The target is nucleoid protein MC1: MVREDGKRNFALRDSDGSESSVFSGSTPRQAALKAARRIDDVGESEAAATRYEIQLREKGTDKLHIYEAWAWQSDSPDDKPDWMPGEITEANVAKQGIEHLDEP

The starting binder is: SDYYEYDEDLLKEIKKIMSEKDAKEVIELARDNSYYYELLEIVTQYLKTGDKEYTKKKLYELLEKAKKVDEEDDED

This is the structural model for those sequences.
Amino acid sequence: MVREDGKRNFALRDSDGSESSVFSGSTPRQAALKAARRIDDVGESEAAATRYEIQLREKGTDKLHIYEAWAWQSDSPDDKPDWMPGEITEANVAKQGIEHLDEP
Amino acid sequence: SDYYEYDEDLLKEIKKIMSEKDAKEVIELARDNSYYYELLEIVTQYLKTGDKEYTKKKLYELLEKAKKVDEEDDED
């Protein structure tokens, strides 16, 4: 089900079928990136980051969007102004597929 | 909906180049689509060179890219 403003809602689904945080986005990828930014286990680099599977159920549908998600620290640009931080957290996701749930 | 402590400083600089509406949008969309490092790079380069026209070009290119990713739809 699409929100009144055209954005979609995606619930973070646990392995036991329970749902928790809801992420909005125009696409499931945008929602997946929002979920990825909440990962506490932040790698020292993208290559060193632990990949976590996340499952996002598109609210109002039986669609389950499956992504790998990971987050890492990057150094901020060289010659940055003082008000910019020295490091930032970046995140990425990789689409693994879509599943359709037989029952809610 | 994440707010970084330096977003106000970022907005101040970007507003020198584009409208406040567009500046807020590029910050939000870059954050939401994993282009935030690229945005910081563009602003850092602007502060280094002072080249408003080049920076304006890069900022609008980023904004359009972020909007396009936002409009990409996953199929069923």
């Amino acid at each position: 089900m699409v929100r009144e403003d055209g954005k979609r809602n995606f619930a973070l689904r646990d392995s036991d079928g329970s749902e928790s945080s809801v992420f909005s986005g125009s696409t499931p990828r945008q929602a997946a990136l929002k979920a990825a930014r909440r990962i506490d286990d932040v790698g020292e680099s993208e290559a060193a980051a632990t990949r976590y599977e996340i499952q996002l159920r598109e609210k109002g549908t039986d669609k389950l969007h499956i992504y790998e998600a990971w987050a890492w620290q990057s150094d901020s640009p060289d010659d940055k102004p003082d008000w910019m931080p020295g490091e930032i957290t970046e995140a990425n996701v990789a689409k693994q597929g879509i599943e359709h749930l037989d029952e809610p | 909906s994440d707010y970084y402590e330096y977003d106000e400083d970022l907005l101040k600089e970007i507003k020198k180049i584009m409208s406040e509406k567009d500046a807020k949008e590029v910050i939000e969309l870059a954050r939401d689509n994993s282009y935030y490092y690229e945005l910081l790079e563009i602003v850092t380069q602007y502060l280094k060179t002072g080249d408003k026209e080049y920076t304006k070009k890069k900022l609008y290119e980023l904004l359009e890219k972020a909007k396009k990713v936002d409009e990409e739809d996953d199929e069923d």

All structures and binding outcomes here are computed predictions, not measurements.

Could you tell me whether Asp9→Ser with Asp73→Glu is likely to hurt the starting binder, our first reference, whose Asp9 rests against target Trp83 and whose Asp73 has no steady partner?

No, predicted binding stays about the same. Ser9 keeps the tryptophan contact, while Glu73 forms a backbone hydrogen bond with target Lys95. Only a step that improves on the reference is carried forward, so neither replacement stays.

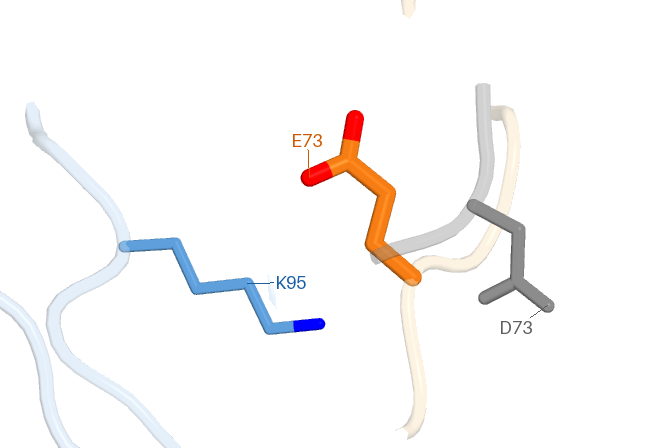
Asp73→Glu near target Lys95, with the old binder overlaid on the new pose, the old side chain gray, the new one orange and the target residue blue. In every panel, a dashed line is a polar contact in that particular model; the discussion ignores those that don't recur across predictions.

With Glu41→Lys, where the glutamate only grazes target Pro77, would the binder be expected to hold on more firmly?

No, about as firmly as before in the prediction, so the reference stands. Lys41 does settle against Pro77, but that added packing seems to be worth little.

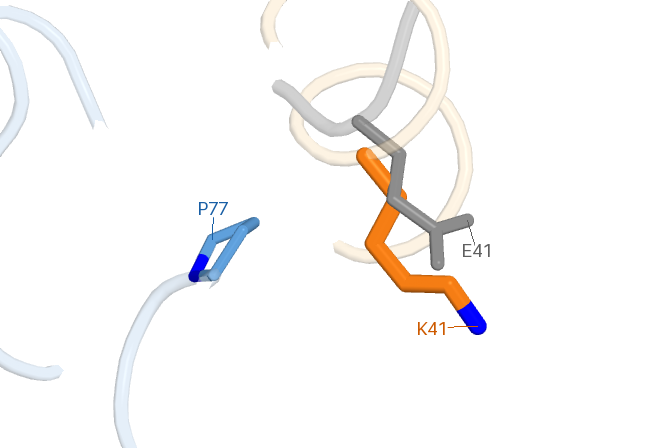
Glu41→Lys beside target Pro77.

What is the verdict on Tyr4→Asp with Thr44→Val, where binder Tyr4 has no lasting contact and Thr44 lies against target Pro77?

Neutral for predicted binding, and neither is kept. Asp4 also finds no partner, while Val44, in the third helix, reaches target Pro77, Asp79, Lys80 and Met84. The wider packing may add little here, or losing the tyrosine may offset it.

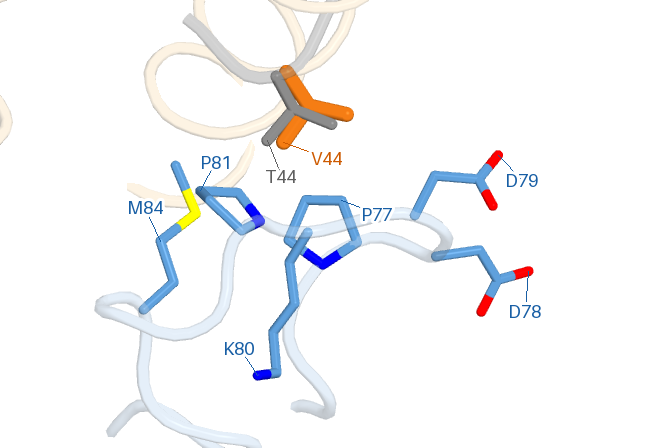
Thr44→Val among target Pro77, Asp79, Lys80 and Met84.

Binder Tyr6 leans on target Trp83 and Pro85, and binder Leu47 on target Pro81. True or false: Tyr6→Leu with Leu47→Ala strengthens modelled binding?

True, predicted binding improves, and this becomes the reference. Both smaller side chains keep their partners. Binder Glu13 now meets target Trp83, and binder Tyr37 meets target Glu90. Less bulk may let the helices settle better against this nonpolar target loop, though either replacement could be responsible.

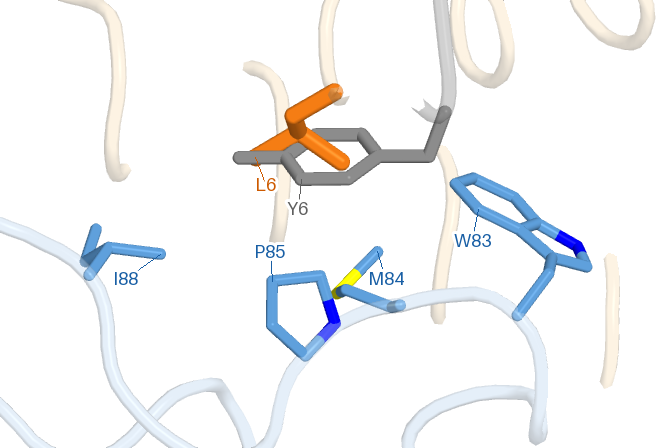
Tyr6→Leu near target Trp83, Met84, Pro85 and Ile88.

Binder Thr44 now touches target Pro77 and Pro81, while the binder's terminal Asp76 brushes target Lys63, Lys95 and Ile98. Does Thr44→Ile with Asp76→Ile give a better, worse or equivalent binder?

A worse one, by prediction, so both are dropped. Ile44 reaches the same residues that valine did, but binder Ala47 loses target Pro81, and Ile76 only skims Ile98. The larger residue at 44 may displace its neighbor, or removing a negative charge near the lysines may be costly.

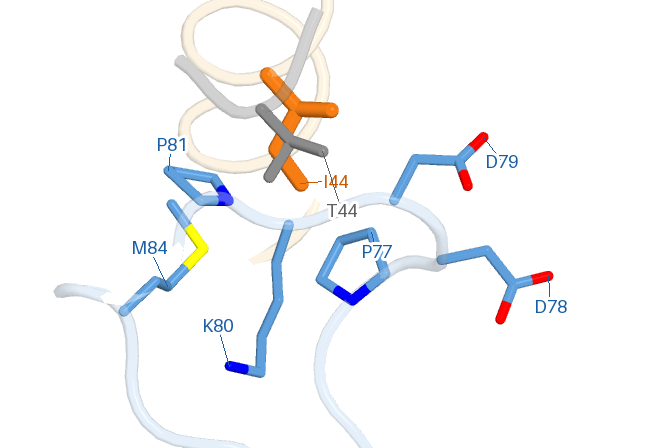
Thr44→Ile along the target loop from Pro77 to Met84.

Binder Ala30 has no steady partner, Asp32 touches target Gln30 and forms a salt bridge with target Lys34, and Ala47 meets target Pro81. Are Ala30→Leu, Asp32→Asn and Ala47→Leu together likely to hurt the interaction?

No, they are predicted to help, and all enter the reference. Leu30 makes no stable target contact, Asn32 lies against target Arg37 and hydrogen-bonds to it, and the restored Leu47 spans target Pro81 and Trp83. Binder Glu28 takes over the bridge to Lys34. The gain could come from the rearranged polar contacts, fuller nonpolar packing or an effect of Leu30 on the fold.

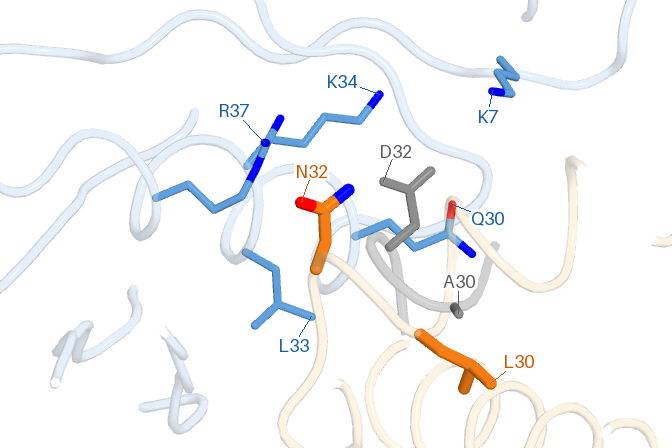
Asp32→Asn and Ala30→Leu near target Gln30, Lys34 and Arg37.

Binder Leu29 rests on target Gln30, and binder Leu40 on target Pro77, Met84 and Ile88. Would Leu29→Thr with Leu40→Pro make the modelled binder hold more firmly?

No, less firmly in the prediction, and the reference stays. Thr29 loses Gln30, and Pro40 keeps Met84 and Ile88 but not Pro77. Proline lacks the backbone hydrogen that a helix needs for its internal bonds, so a disturbed third helix is a plausible cause, though the threonine may contribute.

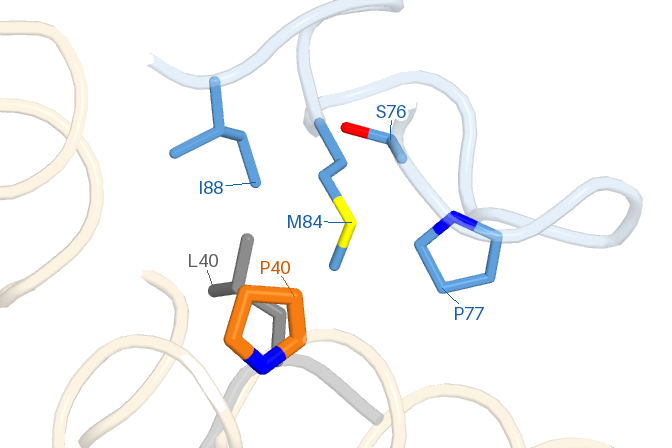
Leu40→Pro facing target Pro77, Met84 and Ile88.

What is the verdict on Thr44→Val with Glu75→Lys, now that binder Thr44 touches target Asp79 and binder Glu75 has no regular partner?

Beneficial for predicted binding, so both are carried forward. Val44 nestles among target Pro77, Asp79, Lys80 and Met84, while Lys75 stays unengaged. Valine has a methyl where threonine has a hydroxyl, which should suit the proline and methionine. Yet it brought no gain alongside Tyr4→Asp, so the accompanying replacement or the changed reference probably matters too.

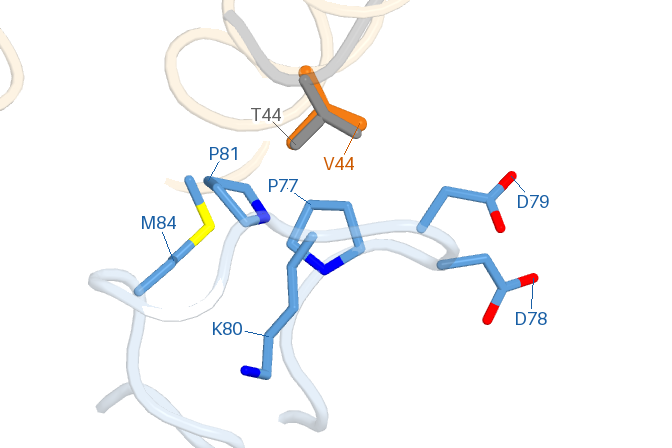
Thr44→Val against target Pro77, Asp79, Lys80 and Met84.

True or false: Leu29→Glu, at a second-helix binder position that now only skims target Gln30, strengthens modelled binding?

True, computed binding improves, and Glu29 joins the reference. It hydrogen-bonds to Gln30, which a leucine side chain cannot do. Binder Tyr3 also gains contact with target Arg37, and binder Tyr37 bonds to the backbone of target Asp75. This lone replacement earns the credit, probably because a polar group suits this polar stretch of target helix.

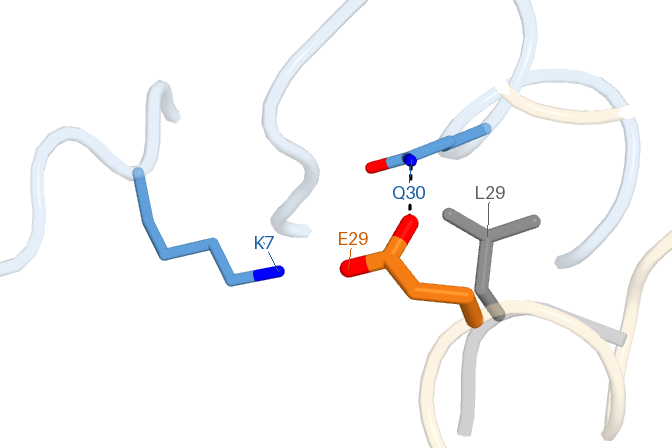
Leu29→Glu near target Lys7 and Gln30.

Binder Leu47 sits on target Pro81, and binder Asp76 grazes target Ile98. Binder Asp73 touches target Arg29, Tyr67 and Lys95, with a hydrogen bond to Tyr67 and a backbone one with Lys95. Taken together, are Leu47→Tyr, Asp73→Asn and Asp76→Glu better, worse or equivalent?

Far worse in the prediction, and none is kept. Tyr47 adds a hydrogen bond to target Trp83 and Glu76 forms a salt bridge with Lys95, but Asn73 retains only Arg29. Losing the aspartate's network may outweigh those additions, although the bulk of Tyr47 could also hurt.

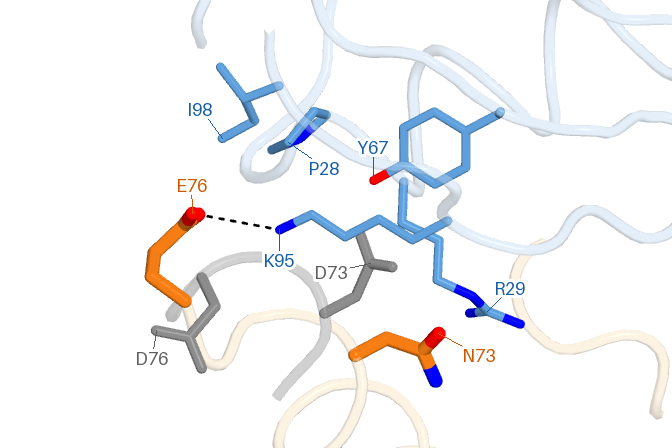
Asp73→Asn and Asp76→Glu near target Arg29, Tyr67, Lys95 and Ile98.

Binder Glu29 and Asp70 both hydrogen-bond to target Gln30, and Asp70 also touches target Thr27 and pairs with the charge of target Arg29. Could you say whether Glu29→Leu with Asp70→Gln is likely to hurt?

Yes, it is predicted to hurt badly, so the reference holds. Leu29 hardly reaches Gln30, while Gln70 keeps Thr27 and Gln30 but loses the salt bridge. Undoing the earlier gain at 29 probably explains part of the drop, and removing the charge beside Arg29 may deepen it.

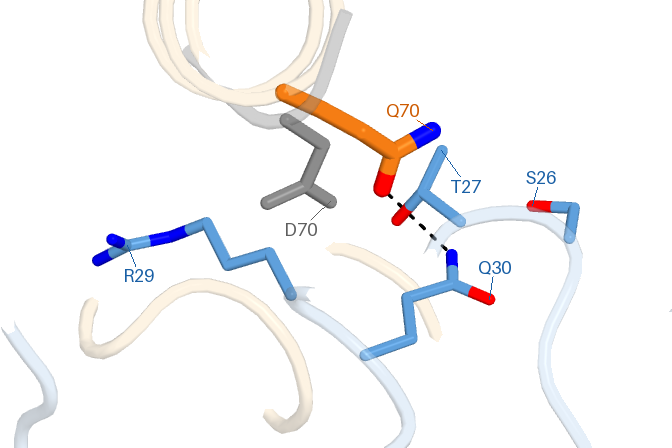
Asp70→Gln beside target Thr27, Arg29 and Gln30.

Binder Tyr37 covers target Ser74, Ser76, Pro77 and Glu90 and bonds to the backbone of target Asp75, while binder Asp9 touches target Trp83. Would Asp9→Val with Tyr37→Gln give a firmer modelled hold?

No, the predicted hold is looser, and both are discarded. Val9 still meets Trp83, and Gln37 preserves the hydrogen bond but gives up the packing. This suggests that the broad aromatic ring matters beyond its hydroxyl, though the valine's share is unknown.

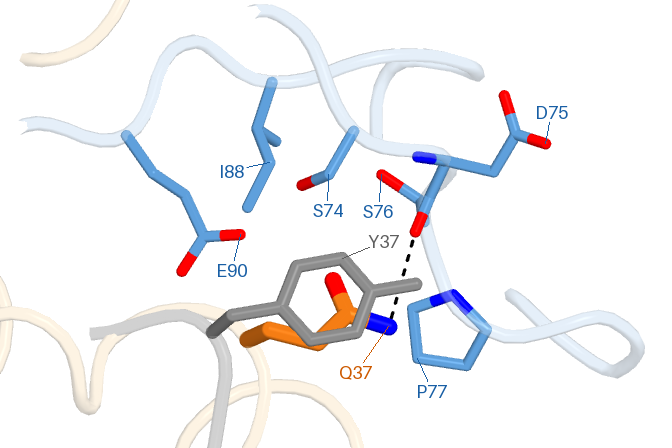
Tyr37→Gln near target Ser74, Asp75, Ser76, Pro77 and Glu90.

What is the verdict on Asp9→Glu with Ser34→Asp, where binder Asp9 lies on target Trp83 and Ser34, in a binder loop, hydrogen-bonds to target Arg29?

Strongly detrimental to predicted binding, so neither stays. Glu9 keeps Trp83, and Asp34 gains a salt bridge to Arg29 and a hydrogen bond to target Asn92. These favorable-looking contacts do not explain the drop. Binder Asn32 and Val44 lose their packing against target Arg37 and Lys80, respectively, which may signal a shifted fit.

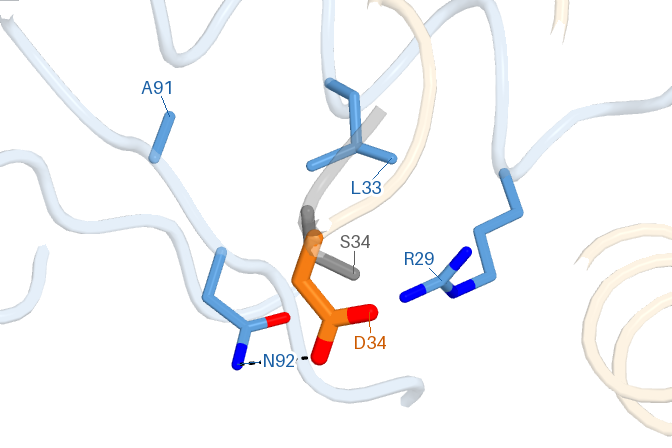
Ser34→Asp among target Arg29, Leu33, Ala91 and Asn92.

True or false: Ile14→Leu, at a first-helix binder position with no steady target contact, strengthens modelled binding?

False; predicted binding gets weaker, and isoleucine remains. Leu14 does not engage the target either, so direct contacts offer no explanation. Its different branching may alter how the binder's helices fit together.

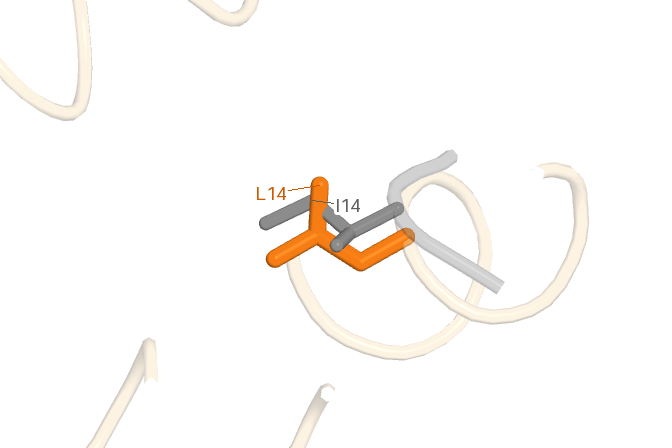
Ile14→Leu, with no target residue close enough to be drawn.

Binder Asp9 touches target Trp83, binder Arg31 brushes target Arg37, and binder Asn32 lies against target Lys34 and Arg37. Do Asp9→Lys, Arg31→Lys and Asn32→Asp make a better, worse or equivalent binder?

A worse one, as computed, leaving the reference unchanged. The new lysines keep the old contacts, and Asp32 forms a salt bridge with Arg37. However, binder Tyr37 loses target Ser74 and its bond to target Asp75, so the new charge pair may come with a poorer fit elsewhere.

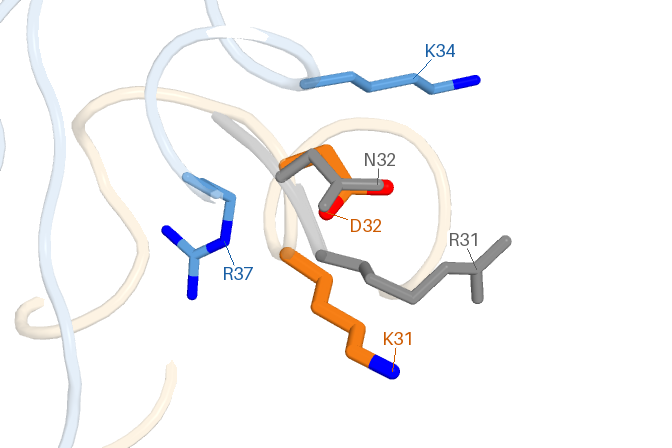
Asn32→Asp and Arg31→Lys beside target Lys34 and Arg37.

Is Leu6→Phe with Ser34→Asn likely to hurt, given that binder Leu6 rests on target Trp83 and Pro85 and binder Ser34 bonds to target Arg29?

Yes, predicted binding suffers, and both are set aside. Phe6 keeps the same partners, and Asn34 hydrogen-bonds to target Arg29 and Asn92, but binder Tyr3 and Asn32 no longer press against target Arg37. Together with earlier steps, this hints that compact side chains suit both positions, though neither is changed alone.

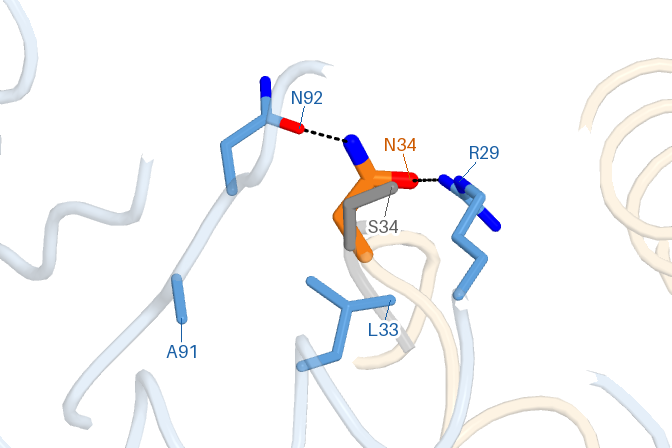
Ser34→Asn near target Arg29, Leu33, Ala91 and Asn92.

Binder Arg31 scarcely meets target Arg37, while binder Tyr37 engages the target stretch from Ser74 to Pro77, plus Glu90. Would Arg31→Trp with Tyr37→Met be expected to grip more firmly?

No, far less firmly by prediction, so neither is adopted. Trp31 makes a backbone hydrogen bond with target Arg37. Met37 touches target Pro77, Ile88 and Glu90 but loses Ser74, Ser76 and the bond to Asp75. A flexible chain probably substitutes poorly for the tyrosine ring and hydroxyl, and the bulky tryptophan may add to the cost.

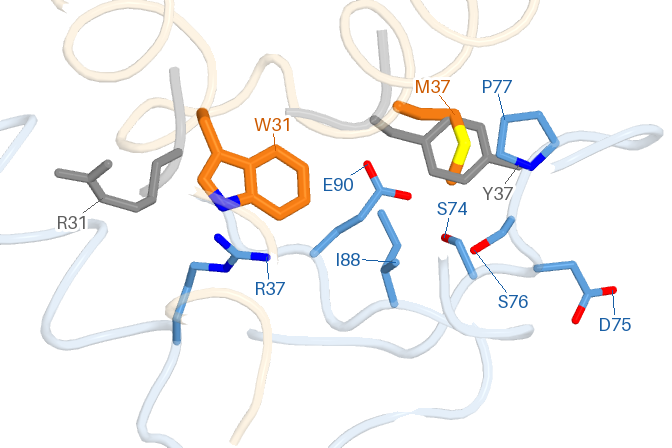
Tyr37→Met and Arg31→Trp with target Arg37, Asp75, Pro77, Ile88 and Glu90.

Which design comes out best?

It is the reference established by Leu29→Glu, predicted to bind far better than the start. It carries Tyr6→Leu, Leu29→Glu, Ala30→Leu, Asp32→Asn, Thr44→Val and Glu75→Lys, with position 47 back at leucine.

Its sequence is: SDYYELDEDLLKEIKKIMSEKDAKEVIEELRNNSYYYELLEIVVQYLKTGDKEYTKKKLYELLEKAKKVDEEDDKD

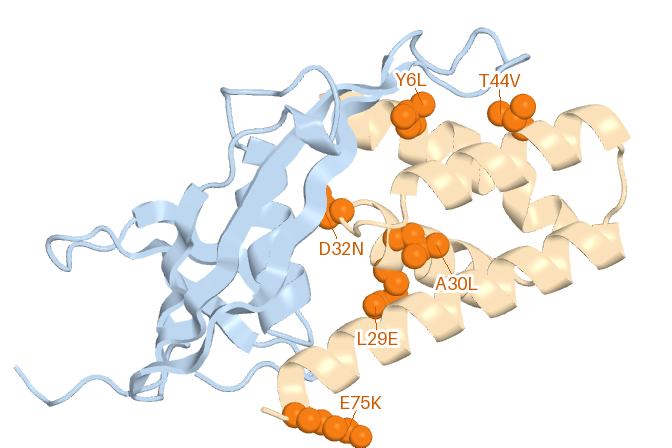
The final complex, with the target pale blue, the binder pale orange and side chains that differ from the start as orange spheres.

What does this target want from a binder?

The predictions favor medium-sized nonpolar side chains against the target's Pro77, Pro81, Trp83, Met84, Pro85 and Ile88, supplied by binder Leu6, Leu10, Leu40, Val43, Val44 and Leu47. Beside that patch, binder Tyr37 offers both a ring and a hydrogen bond, and binder Lys48 pairs with target Asp79.

On the target's polar, positively charged face, they favor well-placed acids: binder Glu29 at target Gln30, the only gain traced to a single replacement, along with Asp70 at target Arg29, Asp73 at target Tyr67 and Lys95, and Asp74 at target Arg8. The binder loop fares best with small, neutral Asn32 and Ser34.

The predictions argue against proline in the third helix, giving up Tyr37, enlarging Ser34 or neutralizing Asp70 or Asp73, although these warnings all rest on combined replacements. They also favor leaving binder Ile14 alone, and they show that an extra salt bridge is no guarantee of better modelled binding when existing contacts slip.